Designing a minibinder against phosphoheptose isomerase

The target was bacterial phosphoheptose isomerase, an enzyme involved in making heptose sugars. The site was a mostly helical surface, where hydrophobic side chains lay among charged ones and loops offered polar groups.

Target sequence: MKESACAAVDTLIARYPALEPCGGDIRAAIEALVLCYRTGGKLIVCGNGGSASDAEHIVGELMKGFLLPRHLGEDMLDKLHAVCDVTDPKTVDYFMQNLQGALPAISLPSQLAISTAFSNDQAPDLTFAQQVLGLGKQGDVLLGITTSGNSKNVLYAFRMAQALGLTPIALTGASGGKCVSGGYADITIKAPAEETYKIQEYHLPIYHTLCIAVEEEFFGAE

The starting binder, 88 residues long: SGYFEELFAARQELFDLQVYLARAARRGVPDEEFERVYREVERRARETERALREAARRYGPSKFLDALLAIAERLLAKARILYEQQMR

Folding the sequences together gives this model.
Amino acid sequence: MKESACAAVDTLIARYPALEPCGGDIRAAIEALVLCYRTGGKLIVCGNGGSASDAEHIVGELMKGFLLPRHLGEDMLDKLHAVCDVTDPKTVDYFMQNLQGALPAISLPSQLAISTAFSNDQAPDLTFAQQVLGLGKQGDVLLGITTSGNSKNVLYAFRMAQALGLTPIALTGASGGKCVSGGYADITIKAPAEETYKIQEYHLPIYHTLCIAVEEEFFGAE
Amino acid sequence: SGYFEELFAARQELFDLQVYLARAARRGVPDEEFERVYREVERRARETERALREAARRYGPSKFLDALLAIAERLLAKARILYEQQMR
């Protein structure tokens, strides 16, 4: 991993010393994401309430430039020229100038049709697991955000992830809940707080750090 | 070549072994076949453990390597329990 990607965790802990005890788990999550993207996988994110908003935020930071330019490379330029009209170079230029390299990610709470239909017609606590079944491929990562560590719909999504060979990562509060005790996650990042809103306040800089580190690894200078 | 390729191979191997073991246990295969499955799972999981520990020596320790080792240890423990249940 690039030195700048490794340094992101040190910067986080300098700003939030209370996070030092979970620094190793944050680094492990970054390594798992890097492995995922190196092997052509994607990040799937789920959570409830404020953690659903966090899931959407994470996707937004990964799917386009966050802190670094993410210029499309020569391979994409070749592919665009292969399909675009040779007499209209402006379209290729427009794409190359404005599109940014993406790290594939999808948020499960924001999938309106499948979430509402499945909750109404089948089982509300399986709506995330159903989407992991449909979208998940071996080598992908599932990031489950659950402040208690005990949200049933997140735990069920973790079991589906394990069955499909995804890497389940939990972002929780101090106890880790069943994510730890039940063996639902390979890596659990335990924010050092007990109350939901305080946990979520720590989750923000943590997941920003995940996004920064992965961006540095794939788009940062050598 | 390198760190991430080695971790990818280890993760894939452990997943394949988990399914291989679970399939044999669920289908209720004959004792002789289950013993072959158990011995194969044990051998390959221990080889994967050695590869992960060697990766830790070569590239430095990490909690991600520890998570993969924990998966291997749980697989070995589960295989032993299922073997003892089958052979009793």
């Amino acid at each position: 991993m690039k030195e700048s990607a490794c340094a992101a965790v040190d910067t986080l802990i300098a700003r939030y010393p209370a996070l030092e005890p979970c620094g190793g788990d944050i680094r492990a999550a970054i390594e798992a994401l890097v492995l995922c993207y190196r092997t052509g996988g994607k990040l799937i994110v789920c959570g409830n309430g404020g953690s659903a908003s966090d899931a959407e935020h994470i996707v937004g930071e990964l799917m386009k430039g966050f802190l670094l330019p993410r210029h499309l490379g020569e391979d994409m330029l070749d592919k665009l020229h292969a399909v675009c009209d040779v007499t209209d170079p402006k379209t290729v230029d427009y794409f190359m100038q404005n599109l940014q390299g993406a790290l594939p990610a999808i948020s499960l709470p924001s999938q309106l049709a499948i979430s509402t239909a499945f909750s109404n017609d089948q089982a509300p606590d399986l709506t995330f697991a159903q989407q992991v079944l449909g979208l998940g491929k071996q080598g992908d990562v599932l990031l489950g955000i659950t402040t208690s560590g005990n949200s049933k719909n997140v735990l069920y999504a973790f079991r589906m992830a394990q069955a499909l060979g995804l890497t389940p990562i939990a972002l929780t509060g101090a106890s880790g809940g069943k994510c730890v005790s039940g063996g639902y996650a390979d890596i659990t990042i335990k924010a050092p707080a007990e109350e939901t809103y305080k946990i979520q306040e720590y989750h923000l800089p943590i997941y920003h750090t995940l996004c920064i580190a992965v961006e540095e690894e794939f788009f940062g200078a050598e | 070549s390198g760190y991430f390729e080695e971790l990818f191979a280890a993760r894939q191997e452990l997943f394949d072994l988990q399914v291989y073991l679970a399939r044999a246990a669920r289908r209720g295969v004959p004792d002789e076949e289950f013993e072959r499955v158990y011995r194969e799972v044990e051998r390959r999981a221990r080889e994967t453990e050695r590869a992960l520990r060697e990766a830790a020596r070569r590239y430095g320790p990490s909690k991600f390597l520890d998570a993969l080792l924990a998966i291997a240890e749980r697989l070995l423990a589960k295989a032993r329990i299922l073997y003892e249940q089958q052979m009793r």

All structures and outcomes were computed rather than measured, with each change in binding reflecting how a structure prediction model judged the interface.

In the starting model, the binder's first and third helices met the target around its Glu31 and Leu35. Each mutant was made from the best design so far, called the parent sequence.

The first substitution was Tyr3 to Gln, in the binder's first helix, where tyrosine lay against target Glu31 and hydrogen bonded to it. The change seemed to hurt predicted binding badly. The model could not place the mutant reliably, perhaps because glutamine can form a hydrogen bond but lacks a ring for packing.

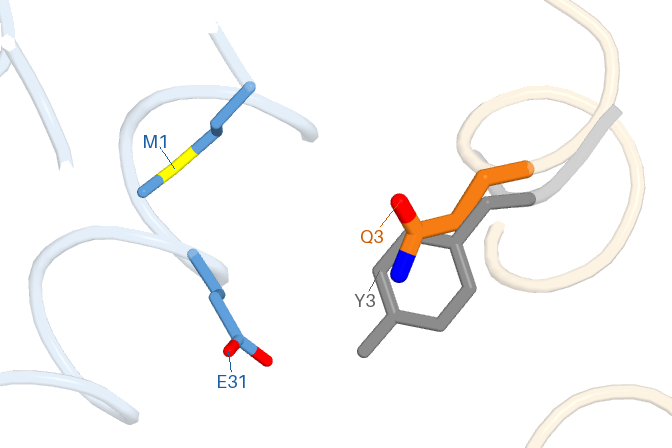
Binder Tyr3 to Gln beside target Met1 and Glu31, with the old side chain gray, the new one orange and target residues blue. Each close-up shows one of several predicted models, with close polar atoms joined by dashes; a bond that most other predictions lack is treated as absent in the text.

The next mutant combined Tyr3 to Phe with Phe15 to Asn. Further along the same helix, Phe15 touched target Gln138, Ala163, Leu164 and Gly165. Grafting the pair onto the parent sequence greatly loosened its modelled grip. No dependable pose emerged, and either the lost hydroxyl at position 3 or the lost ring at position 15 could have been responsible.

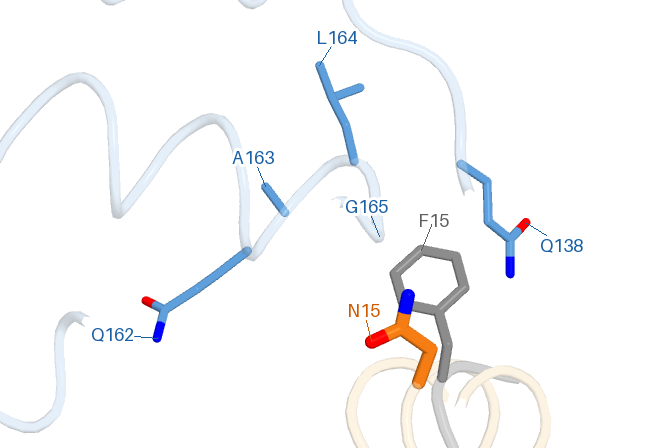
Binder Phe15 to Asn, with target Gln138 and Gln162 through Gly165.

Phe15 to Gln altered that same contact on its own. Upon this substitution, the complex was predicted to form less readily. Its arrangement became uncertain, suggesting that a flexible polar amide covered the patch around target Leu164 less well than a ring.

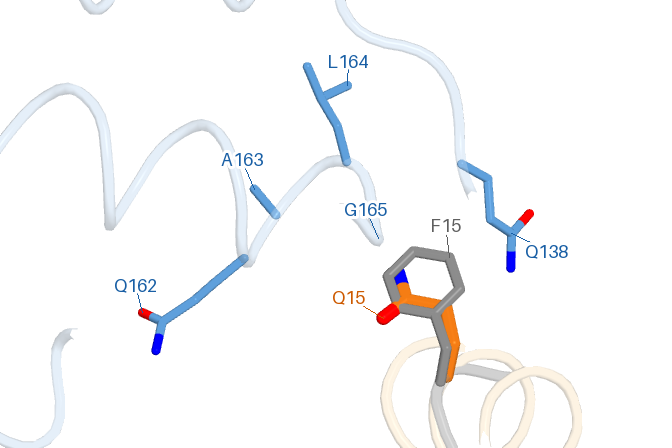
Binder Phe15 to Gln near target Gln138, Ala163 and Leu164.

Phe4 to Gln was paired with Phe64 to Tyr. From the first helix, Phe4 contacted target Met1, Glu31, Val34, Leu35 and Arg38; from the third, Phe64 contacted target Ala28, Glu31, Ala32, Leu35 and Ile187. Relative to the parent sequence, the pair was predicted to strongly disfavor complex formation. The model found no convincing placement. Both substitutions added polarity to largely hydrophobic contacts, but this mutant could not separate their effects.

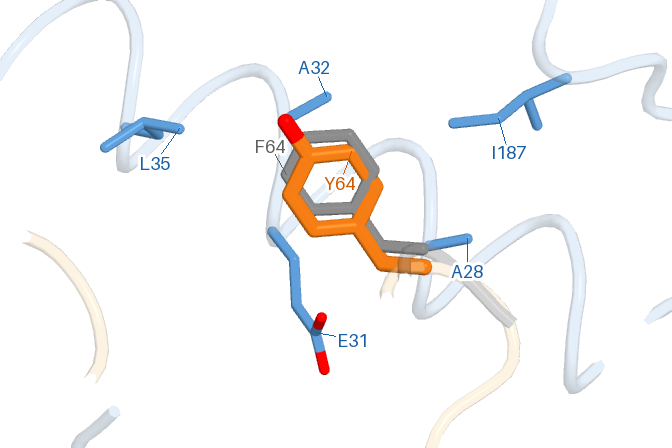
Binder Phe64 to Tyr among target Ala28, Glu31, Ala32, Leu35 and Ile187.

Another mutant joined Phe64 to Asp with Phe8 to Arg, replacing a first-helix ring that rested on target Thr39. It showed a large loss of predicted affinity and gave no trustworthy pose. Burying aspartate among hydrophobic residues was plausibly costly, although the arginine may also have contributed.

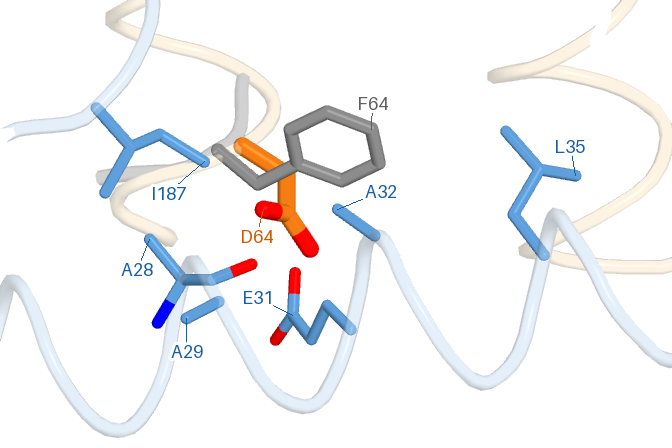
Binder Phe64 to Asp, laid onto the parent's pose, near target Ala28, Glu31, Leu35 and Ile187.

Phe15 to Trp enlarged the ring facing target Gln138 and Ala163 through Gly165. This seemed to matter little for predicted binding, and the parent sequence was retained. Tryptophan touched Gln138, Leu164 and Gly165 but not Ala163, while binder Arg11 gained a hydrogen bond to the backbone of target Gly165. The patch apparently accepted either aromatic side chain.

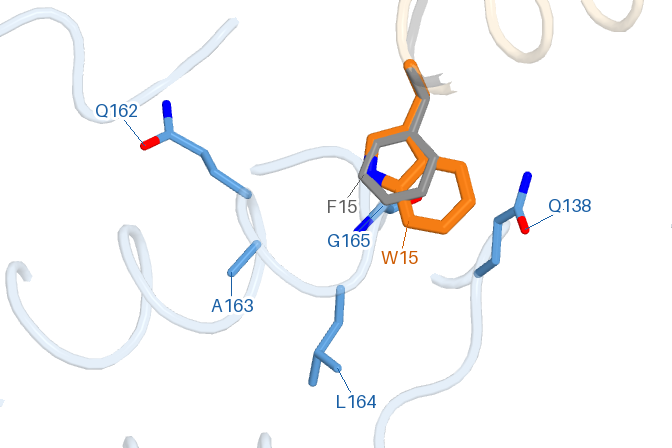
Binder Phe15 to Trp beside target Gln138, Leu164 and Gly165.

Phe4 to Val put a smaller, branched side chain where the ring had met target Val34, Leu35 and their neighbors. Introducing it sharply weakened the modelled grip and left the binder's position unresolved. Hydrophobicity alone seemed insufficient, perhaps because valine has less reach and also suits helices poorly.

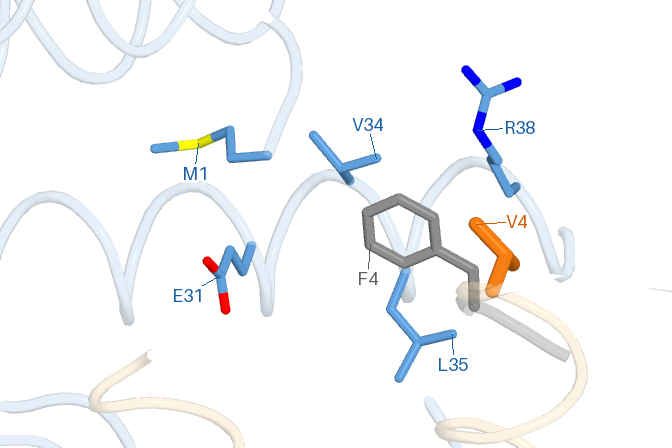
Binder Phe4 to Val, with target Met1, Glu31, Val34, Leu35 and Arg38.

Phe4 to Ala reduced the same side chain to a methyl group. With this substitution, the complex was expected to form far less readily, and no reliable pose was found. Since alanine favors helices, lost packing was the likelier explanation for both small replacements.

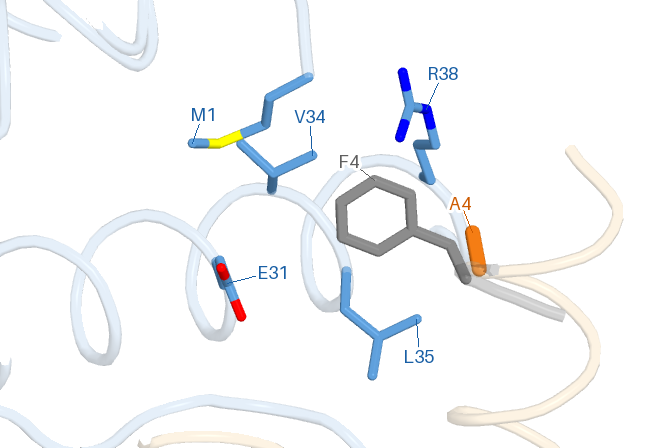
Binder Phe4 to Ala facing target Val34, Leu35 and Arg38.

Phe8 to Ala removed the ring resting on target Thr39. Compared with the parent sequence, it seemed to strongly favor complex formation in the model, and it was carried forward. Ala8 only grazed target Leu35 and Thr39, but binder Leu7 now packed against Leu35. Binder Arg11 exchanged its hydrogen bond to target Thr167 for bonds to Thr39 and the backbone of Gly139. The bulky ring had probably kept its neighbors from settling onto the target.

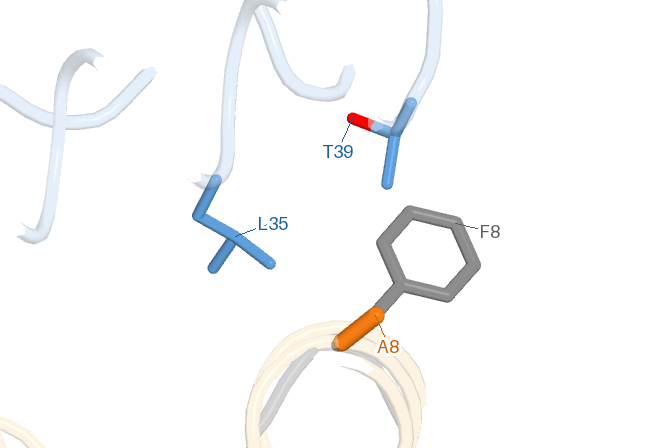
Binder Phe8 to Ala beside target Leu35 and Thr39.

On this new parent, Phe4 to Ala and Phe64 to Asp together removed the rings flanking target Leu35. Predicted affinity fell steeply, and the mutant could not be placed with confidence. Because Ala4 alone had already been damaging, the result said little about aspartate itself.

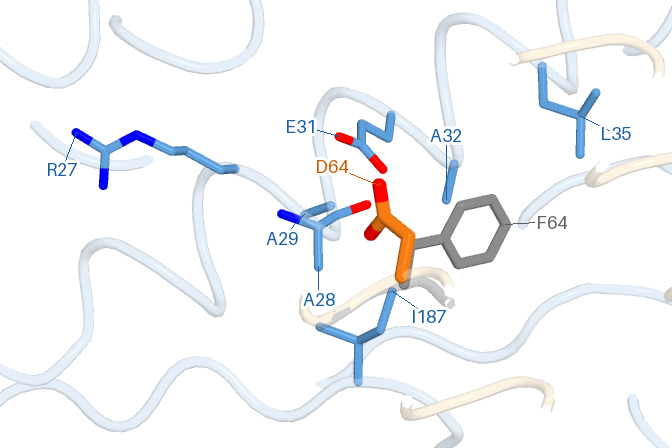
Binder Phe64 to Asp, overlaid on the parent's pose, with target Ala28, Glu31, Ala32 and Leu35.

Ala22 to Gly changed a first-helix residue with no consistent target contact. It seemed to help predicted binding and became part of the parent sequence. Glycine made no steady contact either, but binder Gln18, about a turn away, gained a hydrogen bond to the backbone of target Gln162. Added flexibility may have let the helix adjust, though the contacts did not establish this.

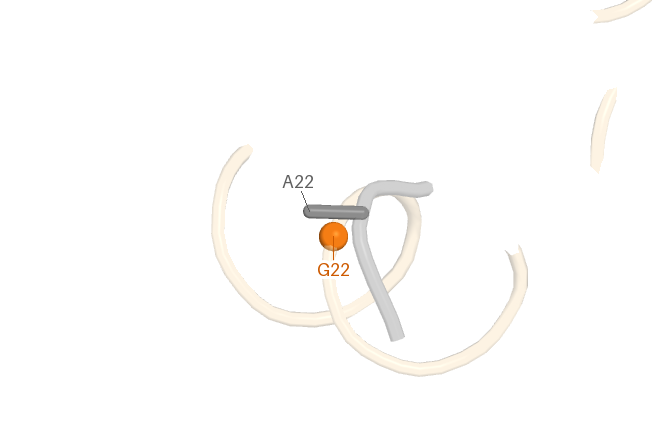
Binder Ala22 to Gly, with no target residue close enough to be drawn.

Phe64 to Tyr was then made alone, adding a hydroxyl to the ring lying against target Ala28, Glu31, Ala32, Leu35 and Ile187. Grafting it onto the parent sequence left the modelled grip about the same, and it was not kept. Tyrosine touched the same residues, so the hydroxyl seemed tolerated. This pointed to Gln4 as the problem in the earlier pairing, although the parent had since changed.

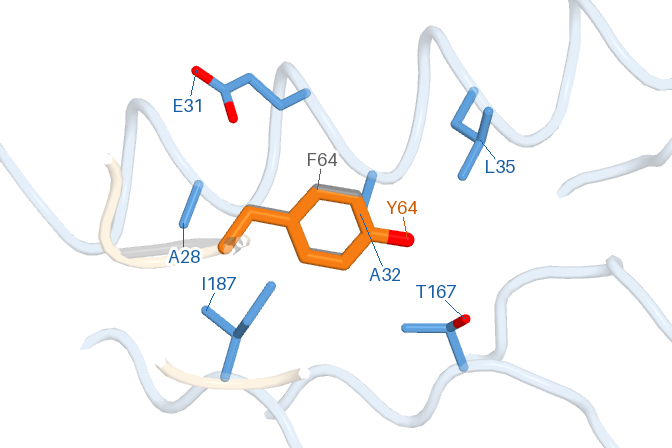
Binder Phe64 to Tyr near target Ala28, Leu35, Thr167 and Ile187.

Phe4 to Ala was repeated in the current parent, again removing the ring beside target Val34 and Leu35. Upon this change, the complex was predicted to form much less readily. Alanine merely brushed target Leu35 and Arg38. Packing was also lost between binder Tyr3 and target Glu31, binder Phe64 and target Ile187, and binder Ala67 and target Asp186. Phe4 therefore appeared to help seat both helices.

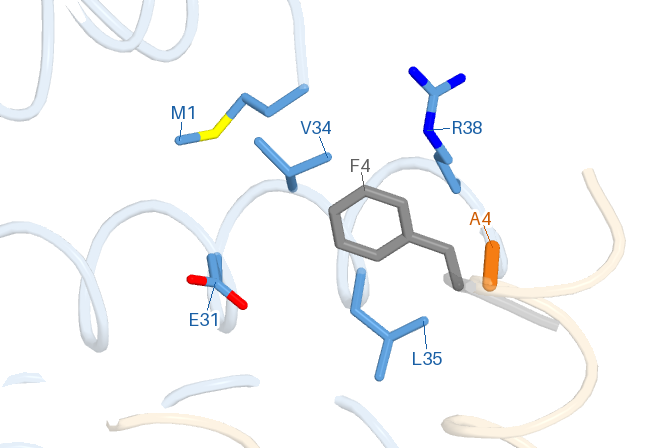
Binder Phe4 to Ala among target Met1, Glu31, Val34, Leu35 and Arg38.

Phe15 to Leu replaced the ring that now touched target Gln138, Leu164 and Gly165. Relative to the parent sequence, it was computed to strongly disfavor complex formation. Leucine kept Gln138 and Gly165 but missed Leu164. Binder Leu7 and Arg11 came away from target Leu35, and binder Gln18 lost its bond to target Gln162, although Arg11 gained one to the backbone of target Gly165. A broad aromatic face probably held this helix in place better than a branched side chain.

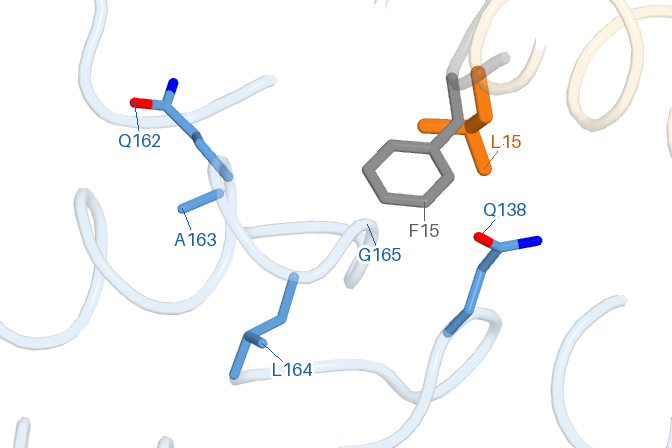
Binder Phe15 to Leu near target Gln138, Leu164 and Gly165.

Phe15 to Leu was also combined with Ser62 to Asn, at a binder loop residue hydrogen bonded to target Glu31. This mutant showed a large loss of predicted affinity. Asn62 preserved that bond, while Leu15 again missed target Leu164, and binder Arg11 and Gln18 changed contacts as before. Leucine alone seemed enough to explain the loss, with no evident rescue by asparagine.

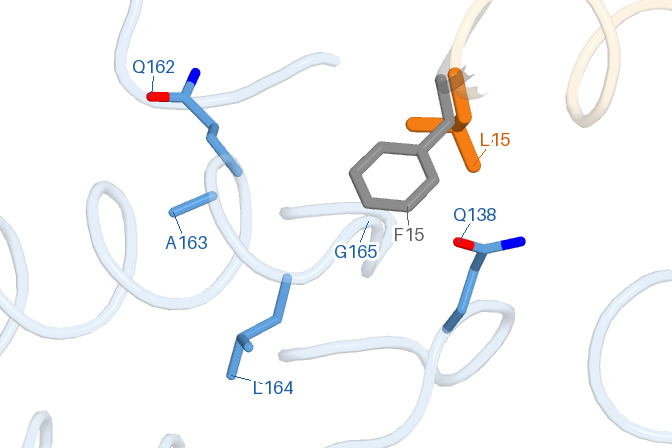
Binder Phe15 to Leu in the double mutant, with target Gln138 and Gln162 through Gly165.

Gln12 to Asn came together with Ile71 to Lys. In the first helix, Gln12 hydrogen bonded to target Gln138; in the third, Ile71 lay against target Asp186. The pair seemed to help predicted binding, and both were kept. The shorter Asn12 scarcely reached Gln138, but Lys71 formed a salt bridge with Asp186, and binder Phe15 regained contact with target Ala163. A positive charge plausibly suited the carboxylate better than a hydrocarbon did, but neither substitution was tested alone.

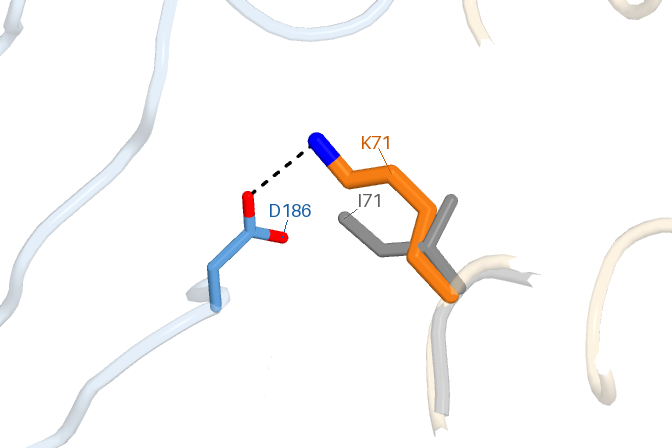
Binder Ile71 to Lys beside target Asp186.

The best design overall carried Phe8 to Ala, Gln12 to Asn, Ala22 to Gly and Ile71 to Lys. Its interface was modelled with confidence, and its predicted binding was far better than at the start.

Final sequence: SGYFEELAAARNELFDLQVYLGRAARRGVPDEEFERVYREVERRARETERALREAARRYGPSKFLDALLAKAERLLAKARILYEQQMR

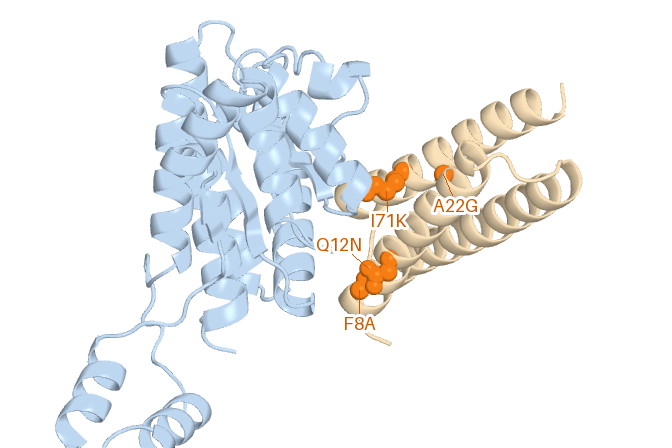
The whole final complex, with the target pale blue, the binder pale orange and side chains that differ from the start as orange spheres.

The predictions favored a binder with aromatic side chains on the target's hydrophobic patches: Phe4 against Val34 and Leu35, Phe or Trp at position 15 against Leu164, and Phe or Tyr at position 64 against Ala32 and Ile187. They also favored tyrosine at binder position 3, beside target Glu31, and a small residue at position 8, which apparently made room for binder Leu7 and Arg11. Glycine was preferred to alanine at position 22, probably through an indirect effect.

Around this core, the favored design made hydrogen bonds from binder Arg11, Gln18 and Ser62. It also met the target's acidic groups with positive charges, pairing binder Lys63 with target Asp25, and binder Lys71 and Arg74 with target Asp186. The predictions argued against shrinking binder position 4, giving up the ring at 3 or 15, or keeping a bulky ring at 8. Aspartate at 64 also looked unfavorable, though it was only tried alongside other substitutions.